Nanobody variants against RNA polymerase subunit sigma-24

The target was RNA polymerase subunit sigma-24 from Micrococcales: MRRPHVETVLEDVAPALLGYFLRRTSDPDDAADLVGETLAEVWRVSRRMPGEREAARMWVFGVARNTLRHHMRGRVRRDALVSTLGYAIAQATGEVSDDDLDVRNAIAALPVDLAELIRLVHWDGFTLEQTAAHLGIPASTARSRHARAKELLRVALASVVES

The starting nanobody, numbered sequentially along its chain: QVQLVESGGGLVQAGGSLRLSCAASGFTFSDYDMNWFRRAPGKEREFVAAITADSGKTFYTDSVQGRFTISRDHAKNTVSLQMNSLRPEDTAVYYCAAILFSRYLFKLYWGQGTRVTVSA

This is the structural model for those sequences.
């Protein structure tokens, strides 16, 4: 019976799904709705879930990415708005300093595909191989884009505005 | 408590040399990429040099390539910037920065800065 496996995977991944969507949306209610939509879709197509735990986790993130893409097609969003909201949420929880907001803004200023590589690896904890599979790109491309993303980020971090 | 403390700034004539140092504490030094940035009077802060945690690779902005050398000493938890063939355009406050690029965690810490003045 697949129900205990699916429940176990979803219980393990749900906090990471919330973080994934909070970092990519401007409204925490949208992030919560996207978690619910992702979980519902996983249940609906659960016979396709891999049996191996990490493969199942990555498969759930594939569903999450698709759910997010459908959501974003119905809206116009800017990375700056996502960064600002992330700061406000973190301030309410006591998790983010002013320096963390500057980092989020610098990441948002990168080309969209490079910013996403930084988020996937350094916030969502994907390996570069998992990132490549998740984005549908060759592993060598993920590695080179990640190296370029870090280089551009160092330059962008220089542009921190001081008050 | 994380601290980055720069030292070694001062006044030097064009063509001269200075060695900046940055003492790090309050974090696992070997996990962090170490960086130098600078802010010239009236200008935005700019990247100068970096040395990576994982492989010790170095990167430099074009205007300092071949003149500046970044290095790190894990025994002393310090990063240094050897600045040779100094030009008046190198006049700036120099900042040390530590950047963590790890899975699940990204951190950035700044030092207070040390002033370098290059006279003609």
């Amino acid at each position: 019976m697949r129900r205990p496996h699916v429940e176990t995977v979803l219980e393990d991944v749900a906090p990471a799904l919330l973080g994934y969507f909070l970092r990519r949306t401007s409204d925490p209610d949208d992030a919560a709705d996207l978690v619910g939509e992702t979980l519902a879709e996983v249940w609906r197509v659960s016979r396709r879930m891999p049996g191996e735990r990490e493969a199942a986790r990555m498969w759930v993130f594939g569903v999450a990415r698709n759910t997010l893409r459908h959501h974003m097609r119905g809206r116009v969003r800017r990375d700056a708005l996502v960064s600002t909201l992330g700061y406000a949420i973190a301030q309410a929880t006591g998790e983010v300093s002013d320096d963390d907001l500057d980092v989020r803004n610098a990441i948002a200023a990168l080309p969209v595909d490079l910013a996403e590589l930084i988020r996937l690896v350094h916030w969502d904890g994907f390996t570069l191989e998992q990132t490549a599979a998740h984005l549908g790109i060759p592993a060598s491309t993920a590695r080179s884009r990640h190296a370029r993303a870090k280089e551009l980020l160092r330059v962008a971090l220089a542009s921190v505005v001081e008050s | 408590q994380v601290q980055l403390v720069e030292s070694g700034g001062g006044l030097v004539q064009a063509g001269g040399s200075l060695r900046l140092s940055c003492a790090a504490s309050g974090f696992t030094f070997s996990d962090y990429d170490m960086n130098w940035f600078r802010r010239a009077p009236g200008k935005e802060r700019e990247f100068v040099a970096a040395i990576t945690a994982d492989s010790g690779k170095t990167f430099y902005t074009d205007s300092v390539q071949g003149r500046f050398t970044i290095s790190r000493d894990h025994a002393k938890n310090t990063v240094s910037l050897q600045m040779n063939s100094l030009r008046p355009e190198d006049t700036a406050v120099y900042y040390c920065a530590a950047i963590l690029f790890s899975r699940y965690l990204f951190k950035l810490y700044w030092g207070q800065g040390t002033r370098v003045t290059v006279s003609a």

All structures and binding outcomes here were predicted by computer, and none was measured.

The first variant changed Arg103 to Trp in the binder's CDR3 loop. The arginine had rested against target Gly125 and hydrogen-bonded to its backbone. The prediction for this replacement was unfavorable. No reliable bound structure emerged, but an indole may be unable to reach the backbone as the long, flexible arginine did.

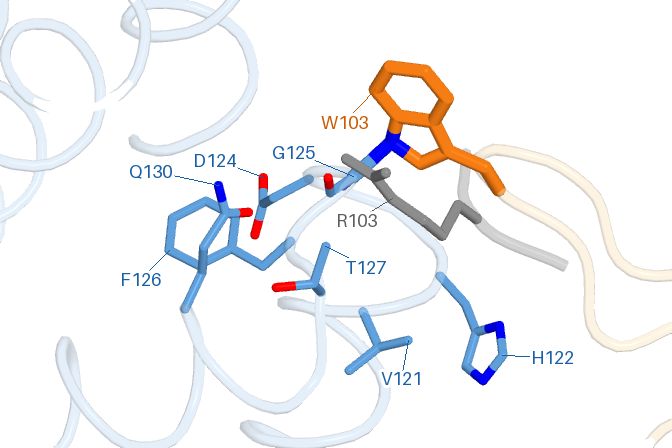
Arg103 to Trp near target Asp124 and Gly125, with the old side chain gray, the new one orange and target residues blue. Dashes in these pictures mark polar contacts in a single prediction; the discussion ignores those that don't recur across predictions.

Ile99 to Phe and Tyr104 to Phe came together in CDR3. Ile99 had grazed target Arg154 and Leu157, while Tyr104 lay against target Asp124 and Gly125 and shared a backbone hydrogen bond with His122. Owing to the pair, the modelled complex weakened. Its geometry was uncertain, and either the added bulk or the missing hydroxyl could have been responsible.

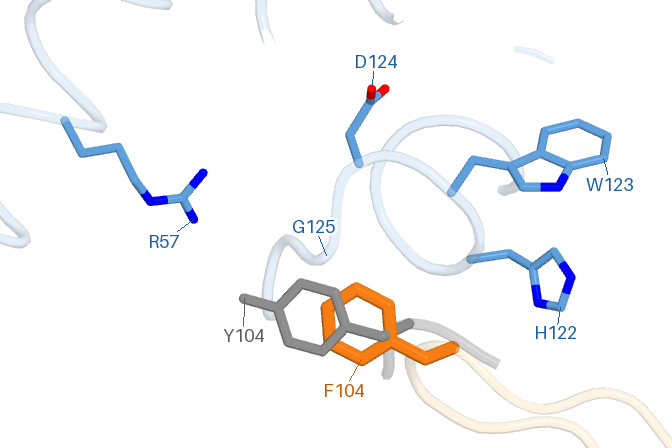
Tyr104 to Phe beside target His122, Asp124 and Gly125.

Leu105 to Gly removed a CDR3 side chain from a residue whose contact had been a backbone-to-backbone hydrogen bond with target His122. The binder bearing it outperformed the starting design in the prediction and became the parent sequence. Gly105 kept the bond, binder Phe47 gained target Val155, and binder Phe106 gained target Leu157, although Arg103 and Tyr104 in the loop gave up some contacts. Glycine's flexibility probably let the loop settle differently.

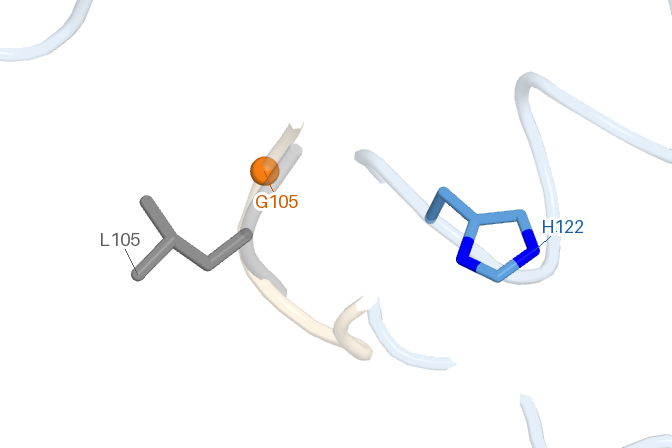
Leu105 to Gly beside target His122.

Leu108 to Pro altered a late CDR3 residue that now leaned on target Val160. This variant's predicted affinity was lower than that of the parent sequence. It could not be placed with confidence, but proline may have both shortened the nonpolar reach and constrained the backbone.

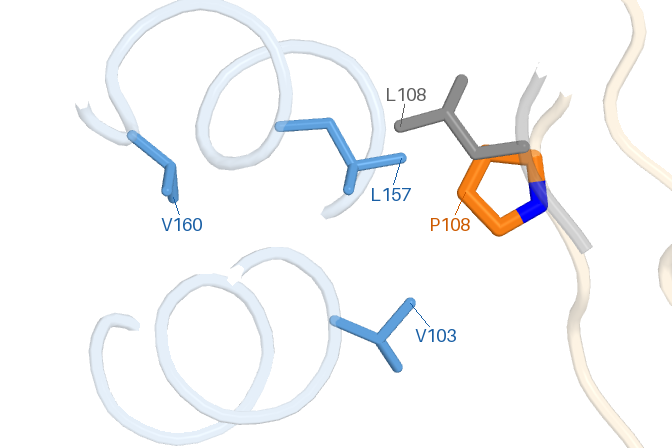
Leu108 to Pro near target Val103, Leu157 and Val160.

Leu108 to Trp put a larger side chain at the same contact with target Val160. The computed interaction suffered greatly, leaving no dependable structure. Together with the proline result, this suggested a space suited to a medium aliphatic residue.

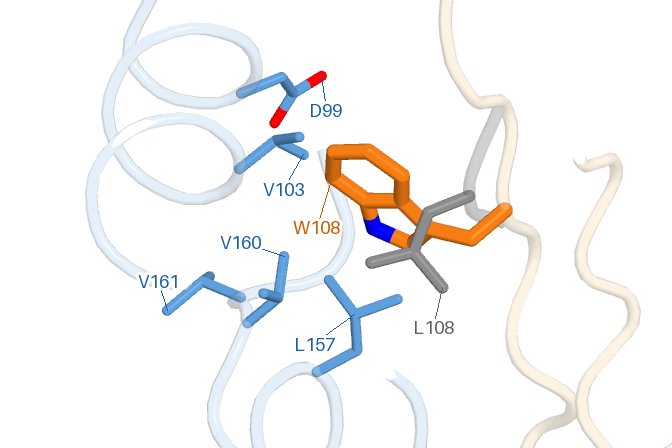
Leu108 to Trp among target Val103, Leu157, Val160 and Val161.

Phe101 to Leu and Phe106 to Ile made two CDR3 aromatics aliphatic. Phe101 had touched target His122 and Lys150, and Phe106 a hydrophobic target patch of Val103, Trp123, Leu153 and Leu157. Carrying both, the binder was impaired in predicted binding relative to the parent sequence. The new contacts were unresolved, and this variant alone could not assign the loss to either replacement.

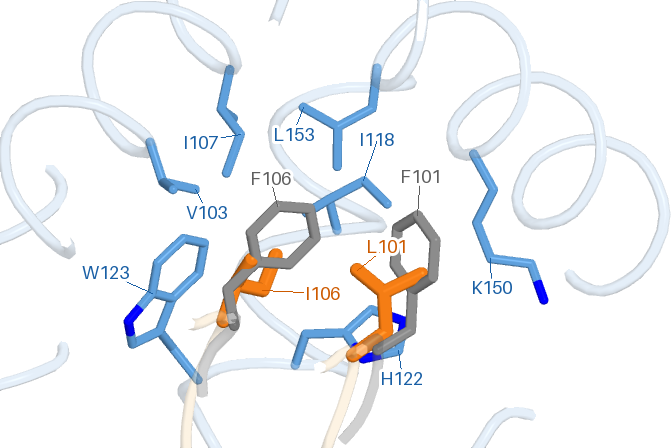
Phe101 to Leu and Phe106 to Ile with target Val103, His122, Trp123 and Lys150.

Asp33 to Trp replaced the CDR1 residue that formed a salt bridge with target Arg154. The computed effect was strongly unfavorable. No trustworthy placement was found, but a bulky neutral ring cannot pair with arginine's charge as a carboxylate does, which was the likely cost.

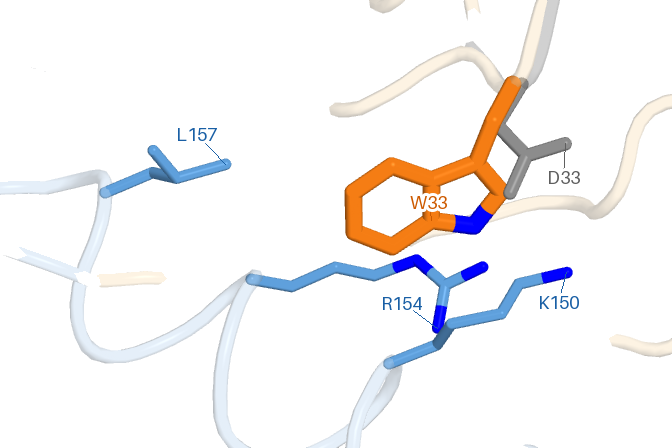
Asp33 to Trp, laid onto the parent sequence's pose, near target Lys150 and Arg154.

Phe101 to Trp was combined with Ser102 to Gly. Phe101 had sat against target His122 and Lys150, and Ser102 had bonded to that histidine through its backbone. With these replacements the predicted complex strengthened, and both entered the parent sequence. Trp101 kept the old contacts and added target Leu153, while Gly102 retained the bond. Binder Phe59 also met target Arg154, and binder Tyr104 regained target Asp124. A broader ring and a more pliable loop may both have helped.

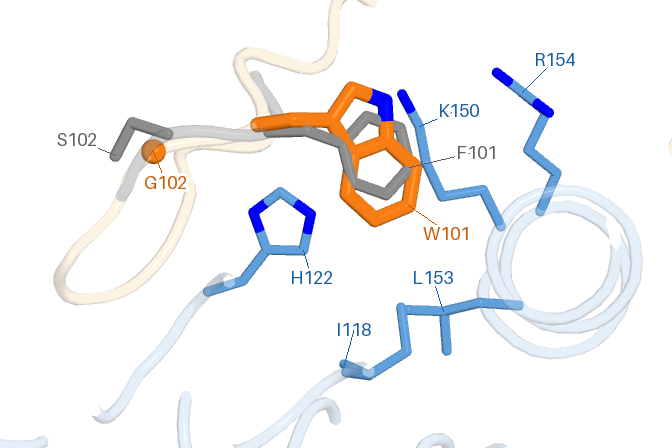
Phe101 to Trp and Ser102 to Gly beside target His122, Lys150 and Leu153.

Asp33 to Trp was then paired with Phe106 to Tyr. Asp33 still bridged to target Arg154, and Phe106 now touched target Val103 and Leu157. This binder was predicted to underperform the parent sequence by a wide margin and had no clear bound arrangement. Trp33 had been very damaging alone, so little could be inferred about the tyrosine.

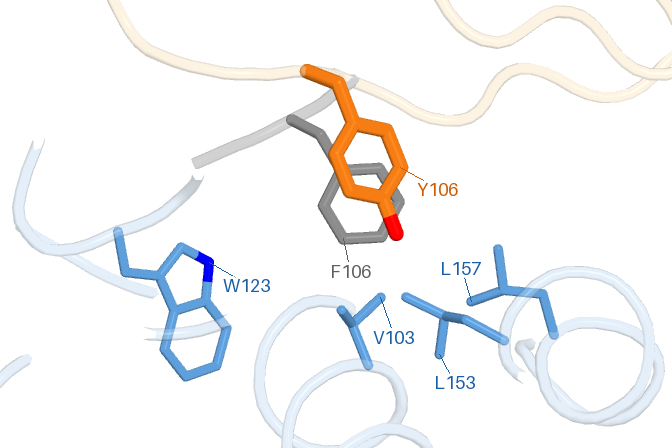
Phe106 to Tyr, laid onto the parent sequence's pose, near target Val103, Trp123 and Leu157.

Ala50 to Glu in CDR2 came with Phe106 to Trp. The alanine had only brushed target Arg154, while the phenylalanine lay on target Val103 and Leu157. Modelled affinity was far lower than that of the parent sequence. Yet Glu50 formed a salt bridge with Arg154, and Trp106 spread over target Val103, Ile107, Ile118, His122, Trp123 and Leu153, hydrogen-bonding to the histidine. Meanwhile binder Asp33 lost its salt bridge, and framework Arg45 lost its hydrogen bonds to the target backbone at Ala158 and Val160. Glu50 may have competed with Asp33, or the large ring may have shifted the binder.

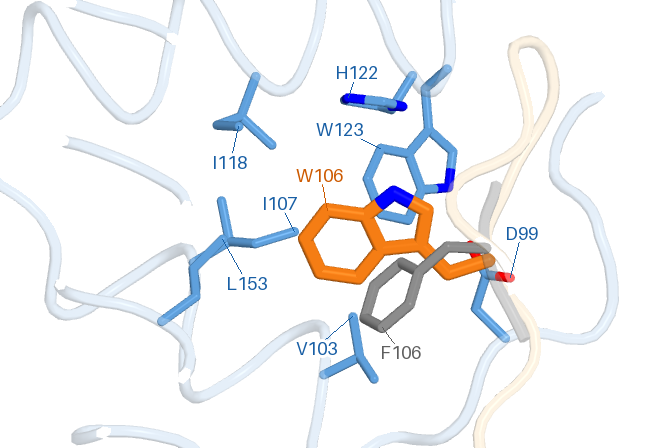
Phe106 to Trp among target Val103, Ile107, Ile118, His122 and Trp123.

Asp33 to Gln exchanged the acidic partner of target Arg154 for a longer, neutral amide. The predicted interaction suffered badly, and the contacts could not be established. As both glutamine and tryptophan had failed here, the negative charge probably mattered more than polarity alone.

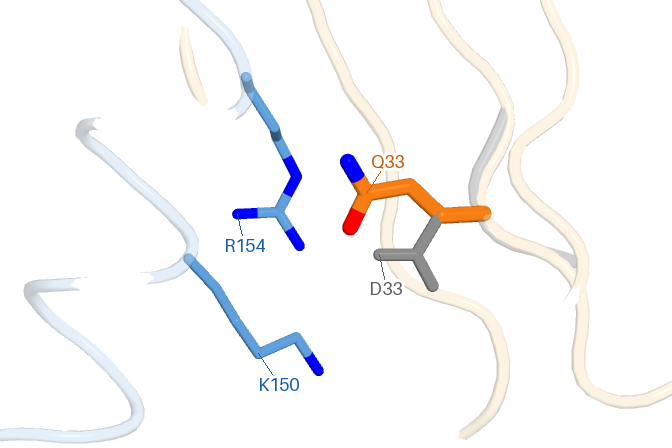
Asp33 to Gln, laid onto the parent sequence's pose, near target Lys150 and Arg154.

Phe106 to Pro took away the aromatic ring lying on target Val103 and Leu157. Carrying it, the binder was severely impaired in computed binding relative to the parent sequence. Pro106 reached only target Trp123. Binder Arg103 lost its hydrogen bonds to target Gly125, and binder Arg45 its bond to target Ala158, suggesting that proline distorted the loop and disturbed the wider fit.

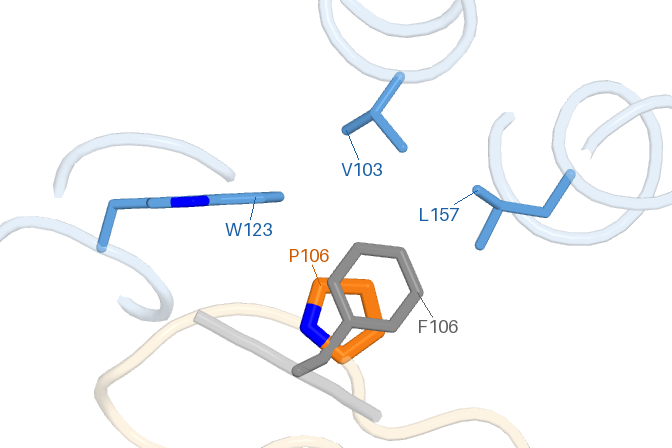
Phe106 to Pro near target Val103, Trp123 and Leu157.

Trp101 to Asp placed a small acid where the indole had covered target His122, Lys150 and Leu153. The prediction was highly unfavorable, with no credible bound structure. Despite the nearby lysine, this site appeared to need a broad packing surface more than an opposite charge.

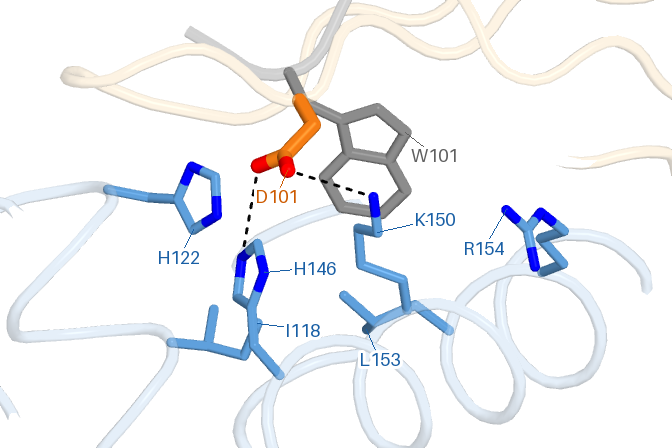
Trp101 to Asp near target His122, Lys150, Leu153 and Arg154.

Trp101 to Tyr offered the same target residues a different aromatic ring. The modelled complex stayed about as strong as before, and the parent sequence kept tryptophan. Tyr101 lay against target Lys150 and made a backbone hydrogen bond to His122. Binder Phe106 gained target Ile107, Ile118 and His122 but left Leu157, and binder Phe47 left target Val155. These gains and losses may have balanced.

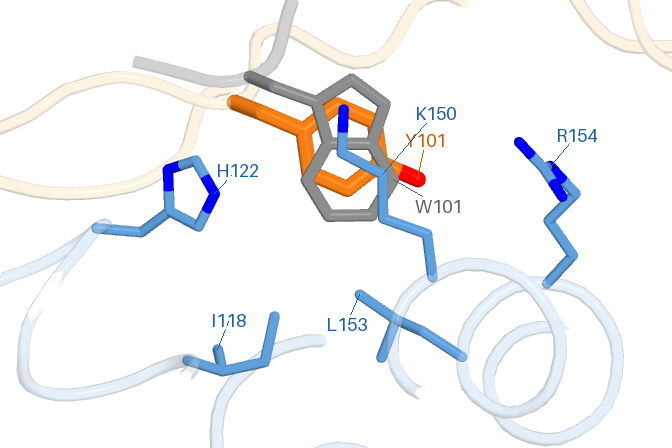
Trp101 to Tyr near target His122, Lys150 and Leu153.

Asn35 to Tyr in CDR1 accompanied Ile99 to Leu in CDR3. The old residues had made only glancing contact with target Arg154 and Leu157, respectively. The binder bearing both fell far behind the parent sequence in the prediction. There were no reliable contacts to explain this, though tyrosine might have crowded the nearby salt bridge.

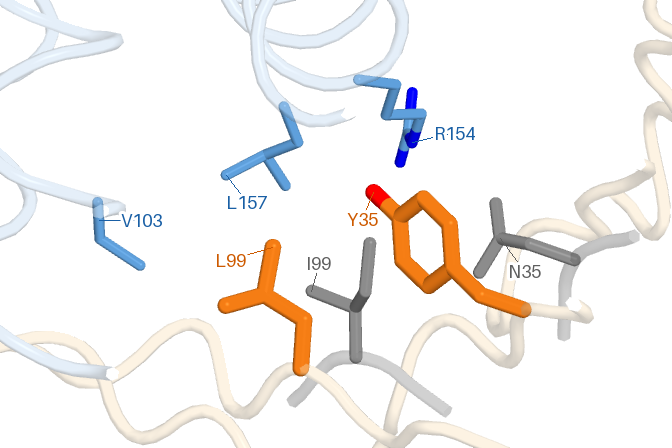
Asn35 to Tyr and Ile99 to Leu near target Arg154 and Leu157.

Phe106 to Ile was made on its own, at the contact with target Val103 and Leu157. Predicted affinity was higher than that of the parent sequence, and the replacement was kept. Ile106 nestled against target Val103, His122 and Trp123, while binder Leu108 took up target Leu157. The compact branched chain seemed to share this patch well with its neighbor. Its earlier failure may therefore have reflected the accompanying Leu101, or a loop that still held Ser102.

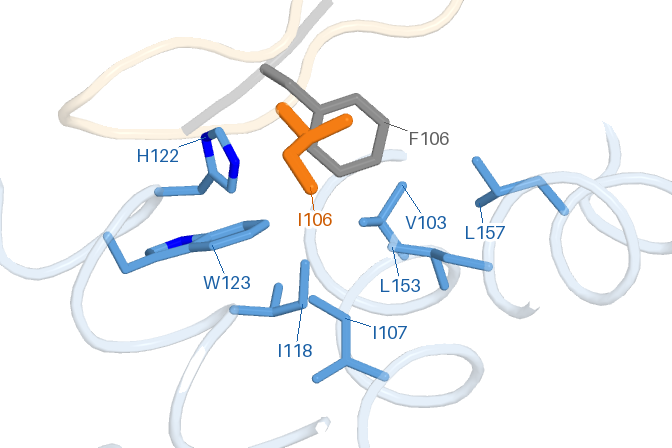
Phe106 to Ile among target Val103, His122, Trp123 and Leu157.

The best design combined Phe101 to Trp, Ser102 to Gly, Leu105 to Gly and Phe106 to Ile. Its predicted binding was far better than that of the starting nanobody, with moderate confidence in the modelled interface.

Its sequence was: QVQLVESGGGLVQAGGSLRLSCAASGFTFSDYDMNWFRRAPGKEREFVAAITADSGKTFYTDSVQGRFTISRDHAKNTVSLQMNSLRPEDTAVYYCAAILWGRYGIKLYWGQGTRVTVSA

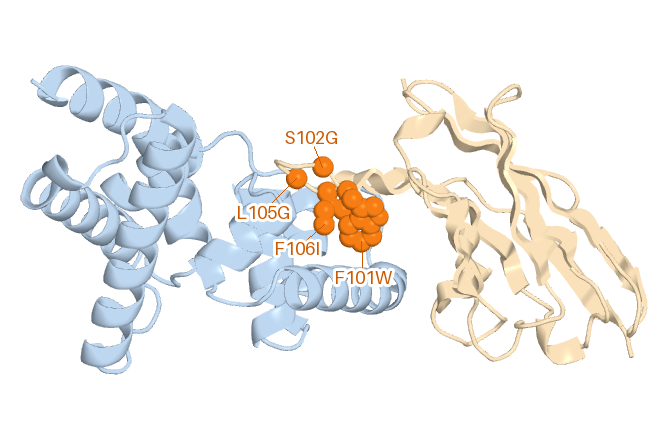
The whole final complex, with the target pale blue, the binder pale orange and side chains that differ from the start as orange spheres.

Overall, the predictions favored a binder with Asp33 paired to target Arg154, a large aromatic such as Trp or Tyr at 101 against target Lys150, and Arg103 reaching the backbone of target Gly125. They favored glycine at 105 and accepted it at 102, both positions that held target His122 through the backbone. Medium aliphatic residues, Ile106 and Leu108, best suited the target's hydrophobic surface around Val103, Trp123, Leu157 and Val160. Binder Phe37, Arg45, Phe47 and Phe59 supported the interface along target residues 154 to 160 but were never varied. The predictions argued against neutral residues at 33, an acid at 101, proline at 106 or 108, and tryptophan at 103 or 108. Variants that enlarged binder positions 35, 50 or 99 near target Arg154 also fared poorly, though each carried a second replacement.